Our target is holo-ACP synthase from Mycoplasmatota, the enzyme that attaches the phosphopantetheine arm to acyl carrier protein.

Here is the target sequence, possibly a single domain of the protein: MIGIDITKLSRFKNKTDAFLKKVLHPNELVLYNQLNNDEKIKFLATRWVIKEAIFKANNQKSSFSKLNIVKNKLKYWLIDNNEIIDHRFQISTSNDGDFVVAVVYLIDRR

The site combines a helical face, including N27, V30, L31 and Q34, with the strand from V70 to N72 and loops carrying K73, L74 and N81 to E83.

Our binder is a nanobody, numbered sequentially along its chain, and it starts as: QVQLQESGGGLVQAGGSLRLSCAASGSTSRLLMVGWYRQAPGKQREFVAISYLDITIYAGSVKGRFTISRDNAKNTVYLQMNSLEPEDTAVYYCNVRLGFDEYWGQGTQVTVSA

Co-folded model of the target and the binder:
């Protein structure tokens, strides 16, 4: 199953702590807090658009703050509840100017 | 569930080096967010370094001088501290995060004399 979403980086300027806690997993928030302002905007927008795409591919809703997305070796991955990479979620992103897009391919395995 | 024990602190001259160790015991996973934080007298605890998967992040004040590493076989995290300055004087804490749980060690004192 495939999900896609697009957003603007500028949408994610000047967000409150309450918004951050709704969107970011605690481990993501730890990483976010170490970034400069421009990196914070891109980090937040990218996590948002990936999580939207996951919901579209997954057909099940969960809160964004329960989804832990990590960039590992230049690729994005979903970390599952056992703290391991869930390889069923194949994630690709691209950005150009003010836009970032994510595509999620959910592999159905038996 | 996870117990953390720091070691390797002590007194060192400016320009010197120390290696801190943090041994983790109890329930651990292969995907741990581990880090080092420090607290100087009269100051708030501050971030020093994080290792998570192949991600490594350093505070600007220590980048180039400190190196975080780990030995997963020993469940041990290290902080190699080179070119130490008096401003690095603090209690250093090991931190581990597993999902929504967070664990801290008791800390190890590092004192850098001029």
């Amino acid at each position: 199953m495939i999900g896609i979403d697009i957003t603007k980086l500028s949408r994610f300027k000047n967000k409150t702590d309450a918004f951050l806690k709704k969107v970011l997993h605690p481990n993501e928030l730890v990483l976010y807090n170490q970034l400069n302002n421009d990196e914070k905007i891109k980090f937040l927008a990218t996590r948002w658009v990936i999580k939207e795409a996951i919901f579209k591919a997954n057909n099940q809703k969960s809160s964004f703050s329960k989804l832990n997305i990590v960039k590992n070796k230049l690729k994005y991955w979903l970390i599952d509840n056992n703290e391991i990479i869930d390889h069923r979620f194949q994630i690709s992103t691209s950005n150009d100017g003010d836009f970032v897009v994510a595509v999620v391919y959910l592999i159905d395995r038996r | 569930q996870v117990q953390l024990q720091e070691s390797g602190g002590g007194l060192v001259q400016a320009g010197g080096s120390l290696r801190l160790s943090c041994a983790a015991s109890g329930s651990t996973s292969r995907l741990l967010m581990v880090g080092w934080y420090r607290q100087a007298p009269g100051k708030q605890r501050e971030f020093v370094a994080i290792s998570y998967l192949d991600i490594t992040i350093y505070a600007g004040s220590v980048k180039g001088r400190f190196t975080i590493s780990r030995d997963n076989a020993k469940n041990t995290v290290y902080l190699q501290m080179n070119s130490l300055e008096p401003e690095d004087t603090a209690v250093y804490y090991c931190n581990v995060r597993l999902g929504f749980d967070e664990y801290w060690g008791q800390g190890t004192q590092v004192t850098v004399s001029a």

Every structure and binding change here is computed, reflecting how a prediction model judges each variant's interface, and none is measured. Mutations are always in the binder, and each variant is built on and compared with the running best.

We begin with M33F+Y52F, which is expected to reduce affinity. The binder's M33, in CDR1, rests on target N27, V30 and L31, while its Y52, in CDR2, lies against target V70 and hydrogen-bonds to N68. Phenylalanine lacks the hydroxyl for that bond, but the variant cannot be placed reliably, and either mutation could be responsible.

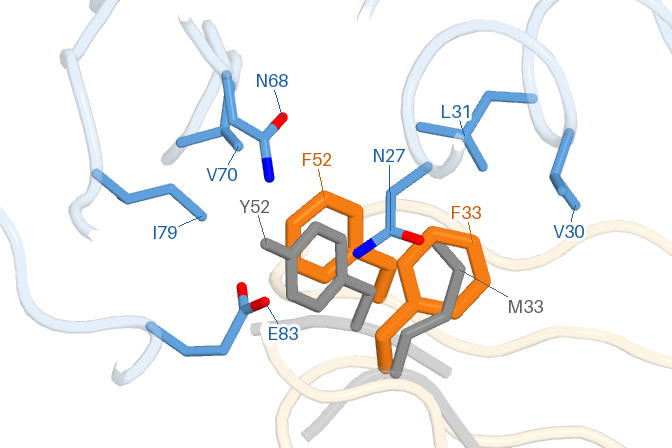
M33F+Y52F near target N27, V30, L31, N68 and V70, with old side chains gray, new ones orange and target residues blue. Throughout, dashed lines are the polar contacts of just the one model drawn; the text follows the consensus of the predictions, so the two can differ.

Y52F+L98A is expected to reduce affinity sharply. The hydroxyl goes again, and L98 in CDR3, which only grazes target E83, shrinks to alanine. The binding geometry is again uncertain. Y52F is common to both variants, which makes it a suspect without settling the matter.

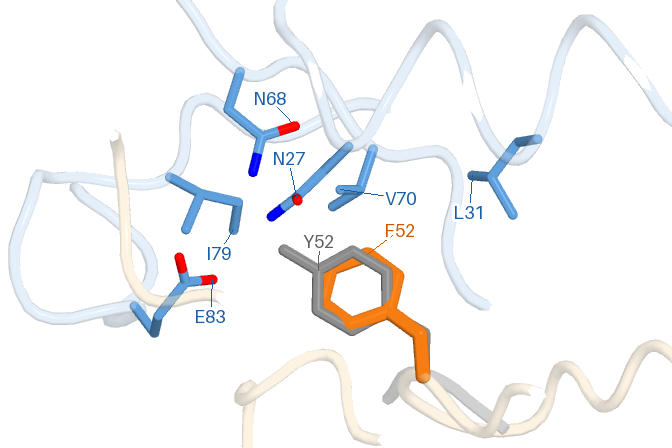
Y52F, with target N68, V70 and E83 among the residues drawn.

With L53G+I55T, both in CDR2, the expectation is enhanced affinity. L53 leans on target V70 and N72, whereas glycine merely brushes that strand. I55 has only a glancing contact with V70 and K71, and threonine has no steady partner.

The gains appear next door. The binder's D54 adds a backbone-to-backbone hydrogen bond with target K71 and a bond to the backbone of L74, and its I57 reaches target L35. A less bulky, more flexible loop may settle better against the strand, though we cannot divide the credit. Both mutations enter the running best.

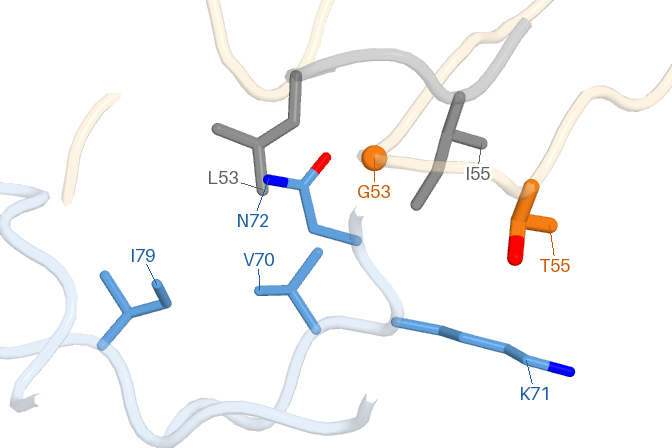
L53G+I55T beside target V70, K71, N72 and I79.

Next is L32Y+M33N in CDR1, expected to reduce affinity. Position 32 trades target I79 for E83. Asparagine at 33 bonds to the backbone of target N27 but gives up methionine's packing on N27, V30 and L31. The binder's Y52 now touches N27, while its R97 loses a hydrogen bond there. The lost hydrophobic contacts plausibly outweigh the new polar one.

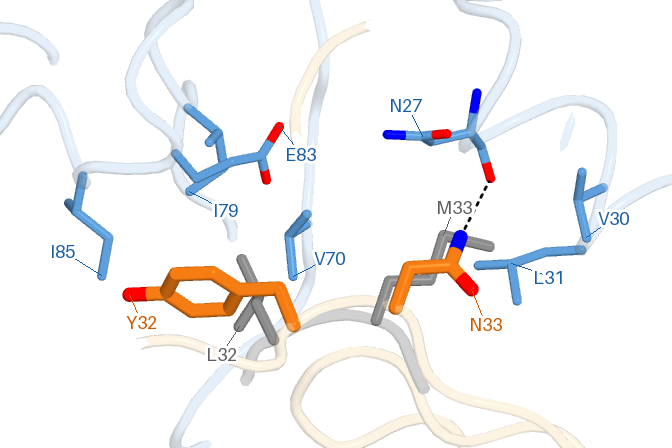
L32Y+M33N with target N27, V30, L31, I79 and E83.

M33F on its own is expected to enhance affinity. The ring covers the same target residues as methionine, N27, V30 and L31, and the binder's Y52 gains a hydrogen bond to target E83. A flat, rigid hydrophobe probably fits this helical face better. The result also points toward Y52F as the trouble in our first variant, although the background has changed. We keep F33.

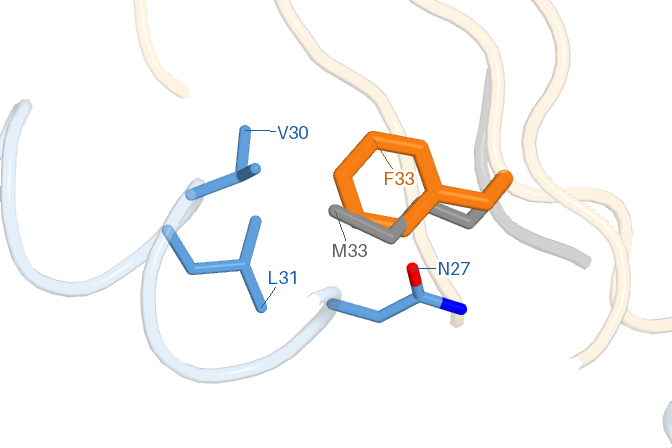
M33F against target N27, V30 and L31.

For Y52W+G99A, we expect a large reduction in affinity. In the running best, Y52 touches target N27, L31 and V70 and bonds to N68 and E83. G99, in CDR3, uses its backbone to bond with target N27, N81 and E83. Tryptophan might crowd the first position and alanine might restrict the second, but there is no dependable model of the complex to tell us.

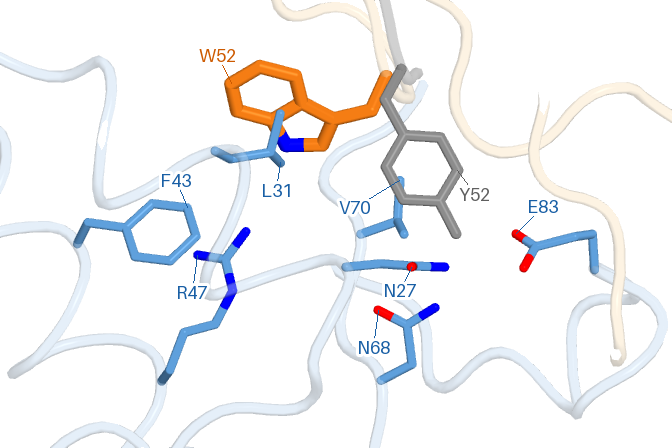
Y52W laid onto the earlier design's pose, near target N27, L31, N68, V70 and E83.

I50M+D54R, in CDR2, is also expected to reduce affinity greatly. I50 sits on target L31. D54 nestles against target K71 and N72 and bonds to the backbone of K71, K73 and L74. The variant finds no convincing placement. Arginine puts a long, positive side chain beside two lysines, a likely problem, though I50M may contribute.

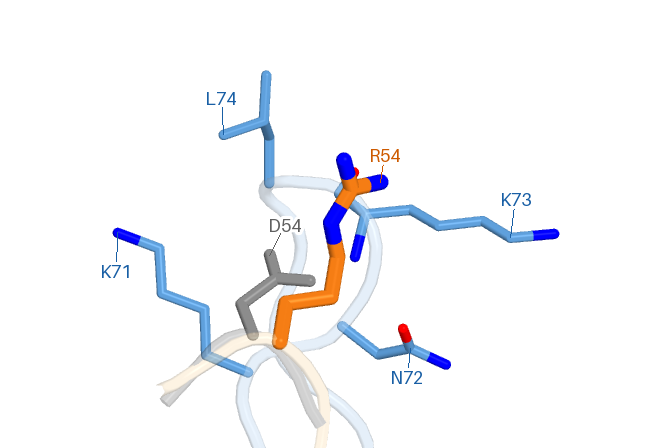
D54R beside target K71, N72, K73 and L74.

A steep drop in affinity is expected from Y52F+R97W. Besides removing the tyrosine hydroxyl, it replaces the CDR3 arginine that bonds to target N27 and lies against N27 and V30. Both changes put polar contacts at risk, but the pose is too uncertain to show what survives.

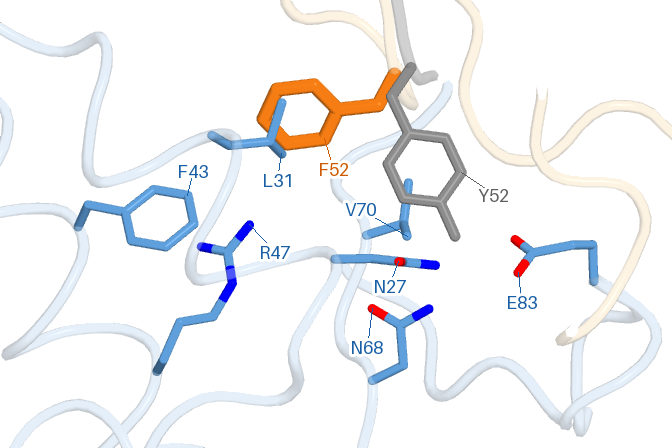
Y52F laid onto the earlier design's pose, near target N27, L31, N68, V70 and E83.

The single mutation S29R, in CDR1, is expected to reduce affinity. Serine hardly reaches target N82, while arginine both presses against it and hydrogen-bonds to it. Meanwhile, the binder's F33 loses target L31 and its L98 loses N82. It seems that a new bond at the edge can cost more useful packing elsewhere.

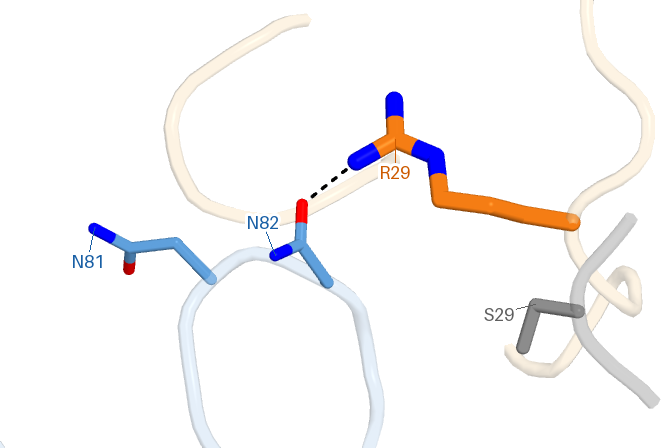
S29R near target N81 and N82, with the old binder laid onto the new pose.

G53T+G99N is expected to reduce affinity as well. Threonine improves on glycine's faint contact, meeting target V70 and bonding to the backbone of K71, but the binder's D54 loses its packing on K71 and its bond to L74. At 99, asparagine keeps the backbone bond to target E83 and drops those to N27 and N81. The binder's R30 gains a bond to E83, while its R97 no longer packs against N27. Both glycines may matter because they let the loops lie close.

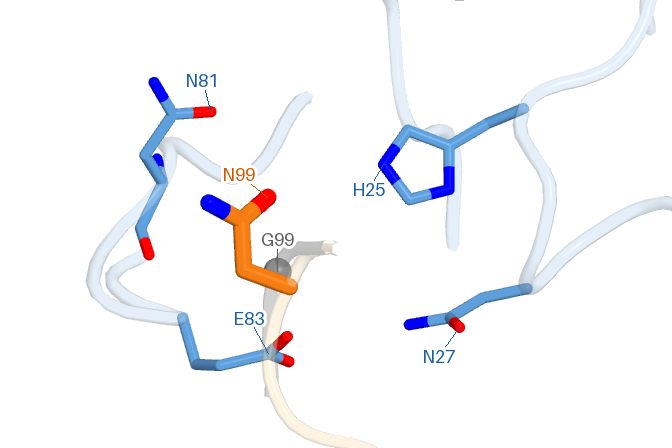
G99N with target H25, N27, N81 and E83.

Now take Y52D+L98I, which is expected to enhance affinity. Aspartate stays against target L31 and V70, but loses tyrosine's contact with N27 and its bonds to N68 and E83. It even brings a negative charge close to E83. Isoleucine at 98 touches target N82 and E83, just as leucine does. These contacts do not explain the gain, and neither mutation is tested alone. Both join the running best.

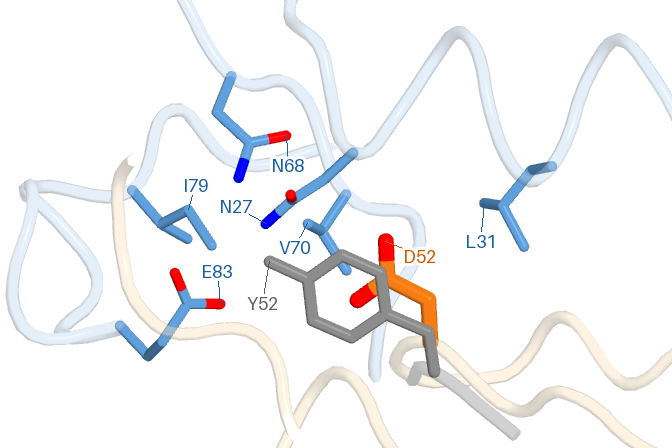
Y52D among target N27, L31, N68, V70, I79 and E83.

D52L+G99N brings a large expected reduction in affinity. Leucine removes the like-charge pairing and still touches target L31 and V70. Asparagine at 99 keeps the bond to target E83, but only rests against N81, where glycine bonds backbone to backbone. The binder's T55 picks up target L31, yet F33 and I50 both lose it, and D54 loses its packing on K71. Relieving an apparent repulsion is not enough here, perhaps because the helical contacts loosen.

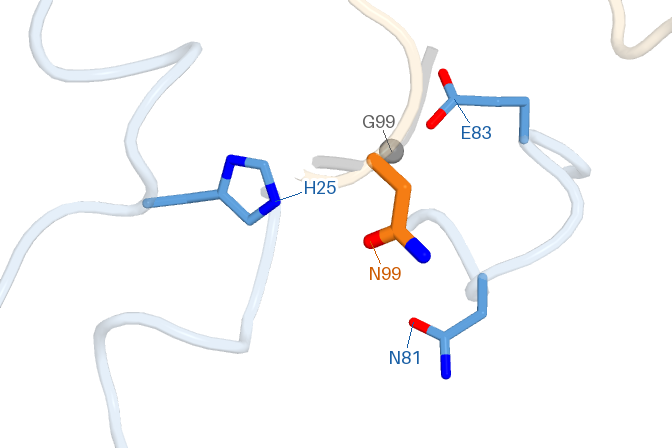
G99N beside target H25, N81 and E83.

D54N looks conservative, and it is expected to reduce affinity sharply. Asparagine still lies against target K71 and N72 and bonds to the backbone of K71, but the bonds to K73 and L74 disappear. The binder's D52 also moves away from target V70 and E83, and I98 leaves N82, while I50 gains V30.

Because this mutation stands alone, it is especially informative. A carboxylate can accept hydrogen bonds from backbone NH groups through both oxygens, and its charge suits a lysine-rich stretch. The neutral amide apparently cannot do the same job.

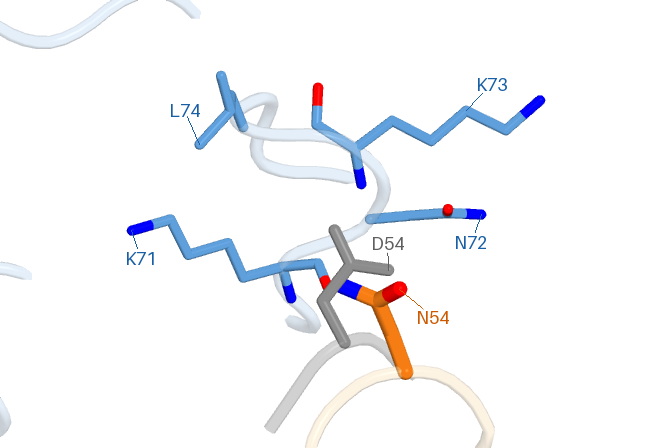
D54N against target K71, N72, K73 and L74.

With L32M+G99Y, we expect reduced affinity. Methionine exchanges leucine's packing on target I79 for light touches on V70, I79 and E83. Tyrosine lies against target N81 and bonds to it, keeping the E83 bond but losing the backbone pairing with N81. The binder's S29 gains a bond to target N82, and D52 moves away from E83, but I50 and I57 lose L31 and L35, respectively. Once more, new polar contacts seem a poor trade for hydrophobic ones.

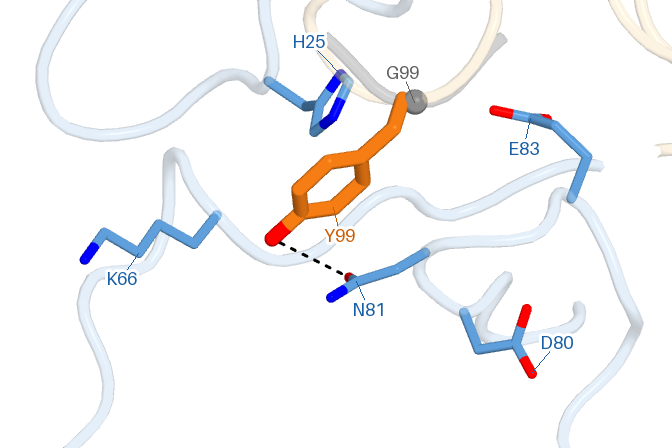
G99Y with target H25, K66, D80, N81 and E83.

F33N+R97H is expected to reduce affinity substantially. The binder's F33 covers target N27, V30 and L31, and its R97 adds packing on N27 and V30 and a bond to N27. Shorter polar side chains would probably leave this patch poorly covered, though no trustworthy pose emerges to confirm it.

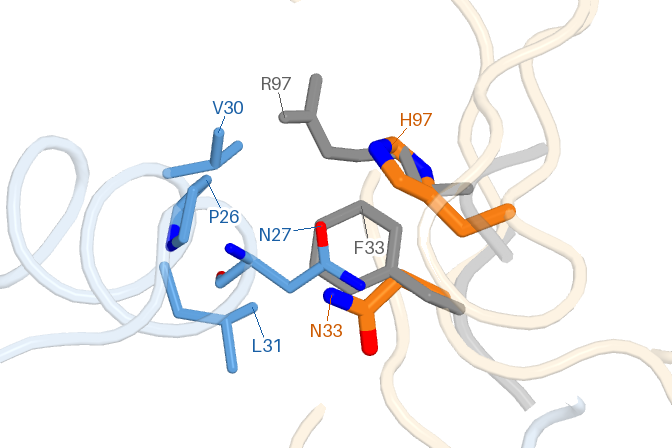
F33N+R97H laid onto the earlier design's pose, by target P26, N27, V30 and L31.

For R30K+I50L, the expected reduction in affinity is large. Lysine at 30, in CDR1, skims target E83 just as arginine does. Leucine at 50 keeps target L31 and adds V30. Nothing in these contacts accounts for so large a loss.

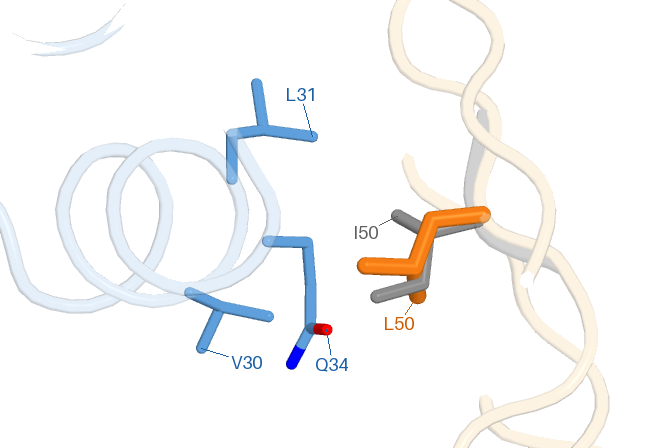
I50L beside target V30, L31 and Q34.

F33W+F100H is expected to reduce affinity markedly. The binder's F33 fits against target N27, V30 and L31, and its F100, in CDR3, spans target H25, P26, K66 and N81. Tryptophan may be too large for the first patch, or histidine too polar for the second. With the arrangement unresolved, we cannot choose.

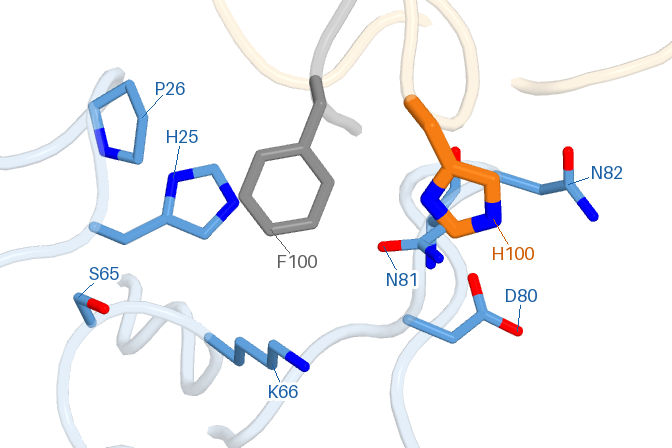
F100H laid onto the earlier design's pose, near target H25, P26, K66 and N81.

The best design overall therefore carries M33F+Y52D+L53G+I55T+L98I. Its modelled interface is confident, and its affinity is expected to be greatly enhanced over the start.

Its sequence is: QVQLQESGGGLVQAGGSLRLSCAASGSTSRLLFVGWYRQAPGKQREFVAISDGDTTIYAGSVKGRFTISRDNAKNTVYLQMNSLEPEDTAVYYCNVRIGFDEYWGQGTQVTVSA

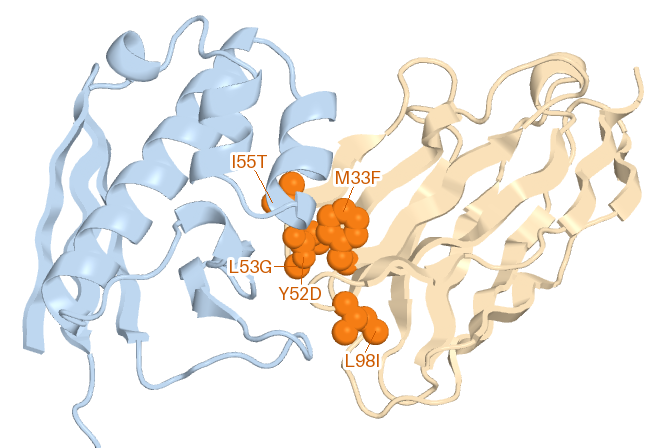
The whole final complex, with the target pale blue, the binder pale orange and side chains that differ from the start as orange spheres.

So what does this target want? The predictions favor hydrophobic cover on its helical face: the binder's F33 over target N27, V30 and L31, supported by I50 and I57, with framework F47 on target Q34. Along the target's K71 to L74 stretch, they favor aspartate at binder position 54, in a loop with glycine at 53 and threonine at 55. These preferences are clearest for F33 and D54, where single mutations isolate the effect.

Other positions are judged only through pairs. In CDR3, the predictions favor R97 bonding to target N27, I98 against N82 and E83, glycine at 99 for backbone bonds to N81 and E83, and a phenylalanine at 100 over H25 and P26. They also favor keeping the binder's L32 on target I79. At binder position 52, the better designs have a polar aspartate or tyrosine, while every variant with phenylalanine, tryptophan or leucine fares worse.

On this computed evidence, avoid removing the charge at 54, adding side chains at 53 or 99, and gaining a hydrogen bond at the edge at the expense of packing on the target's L31.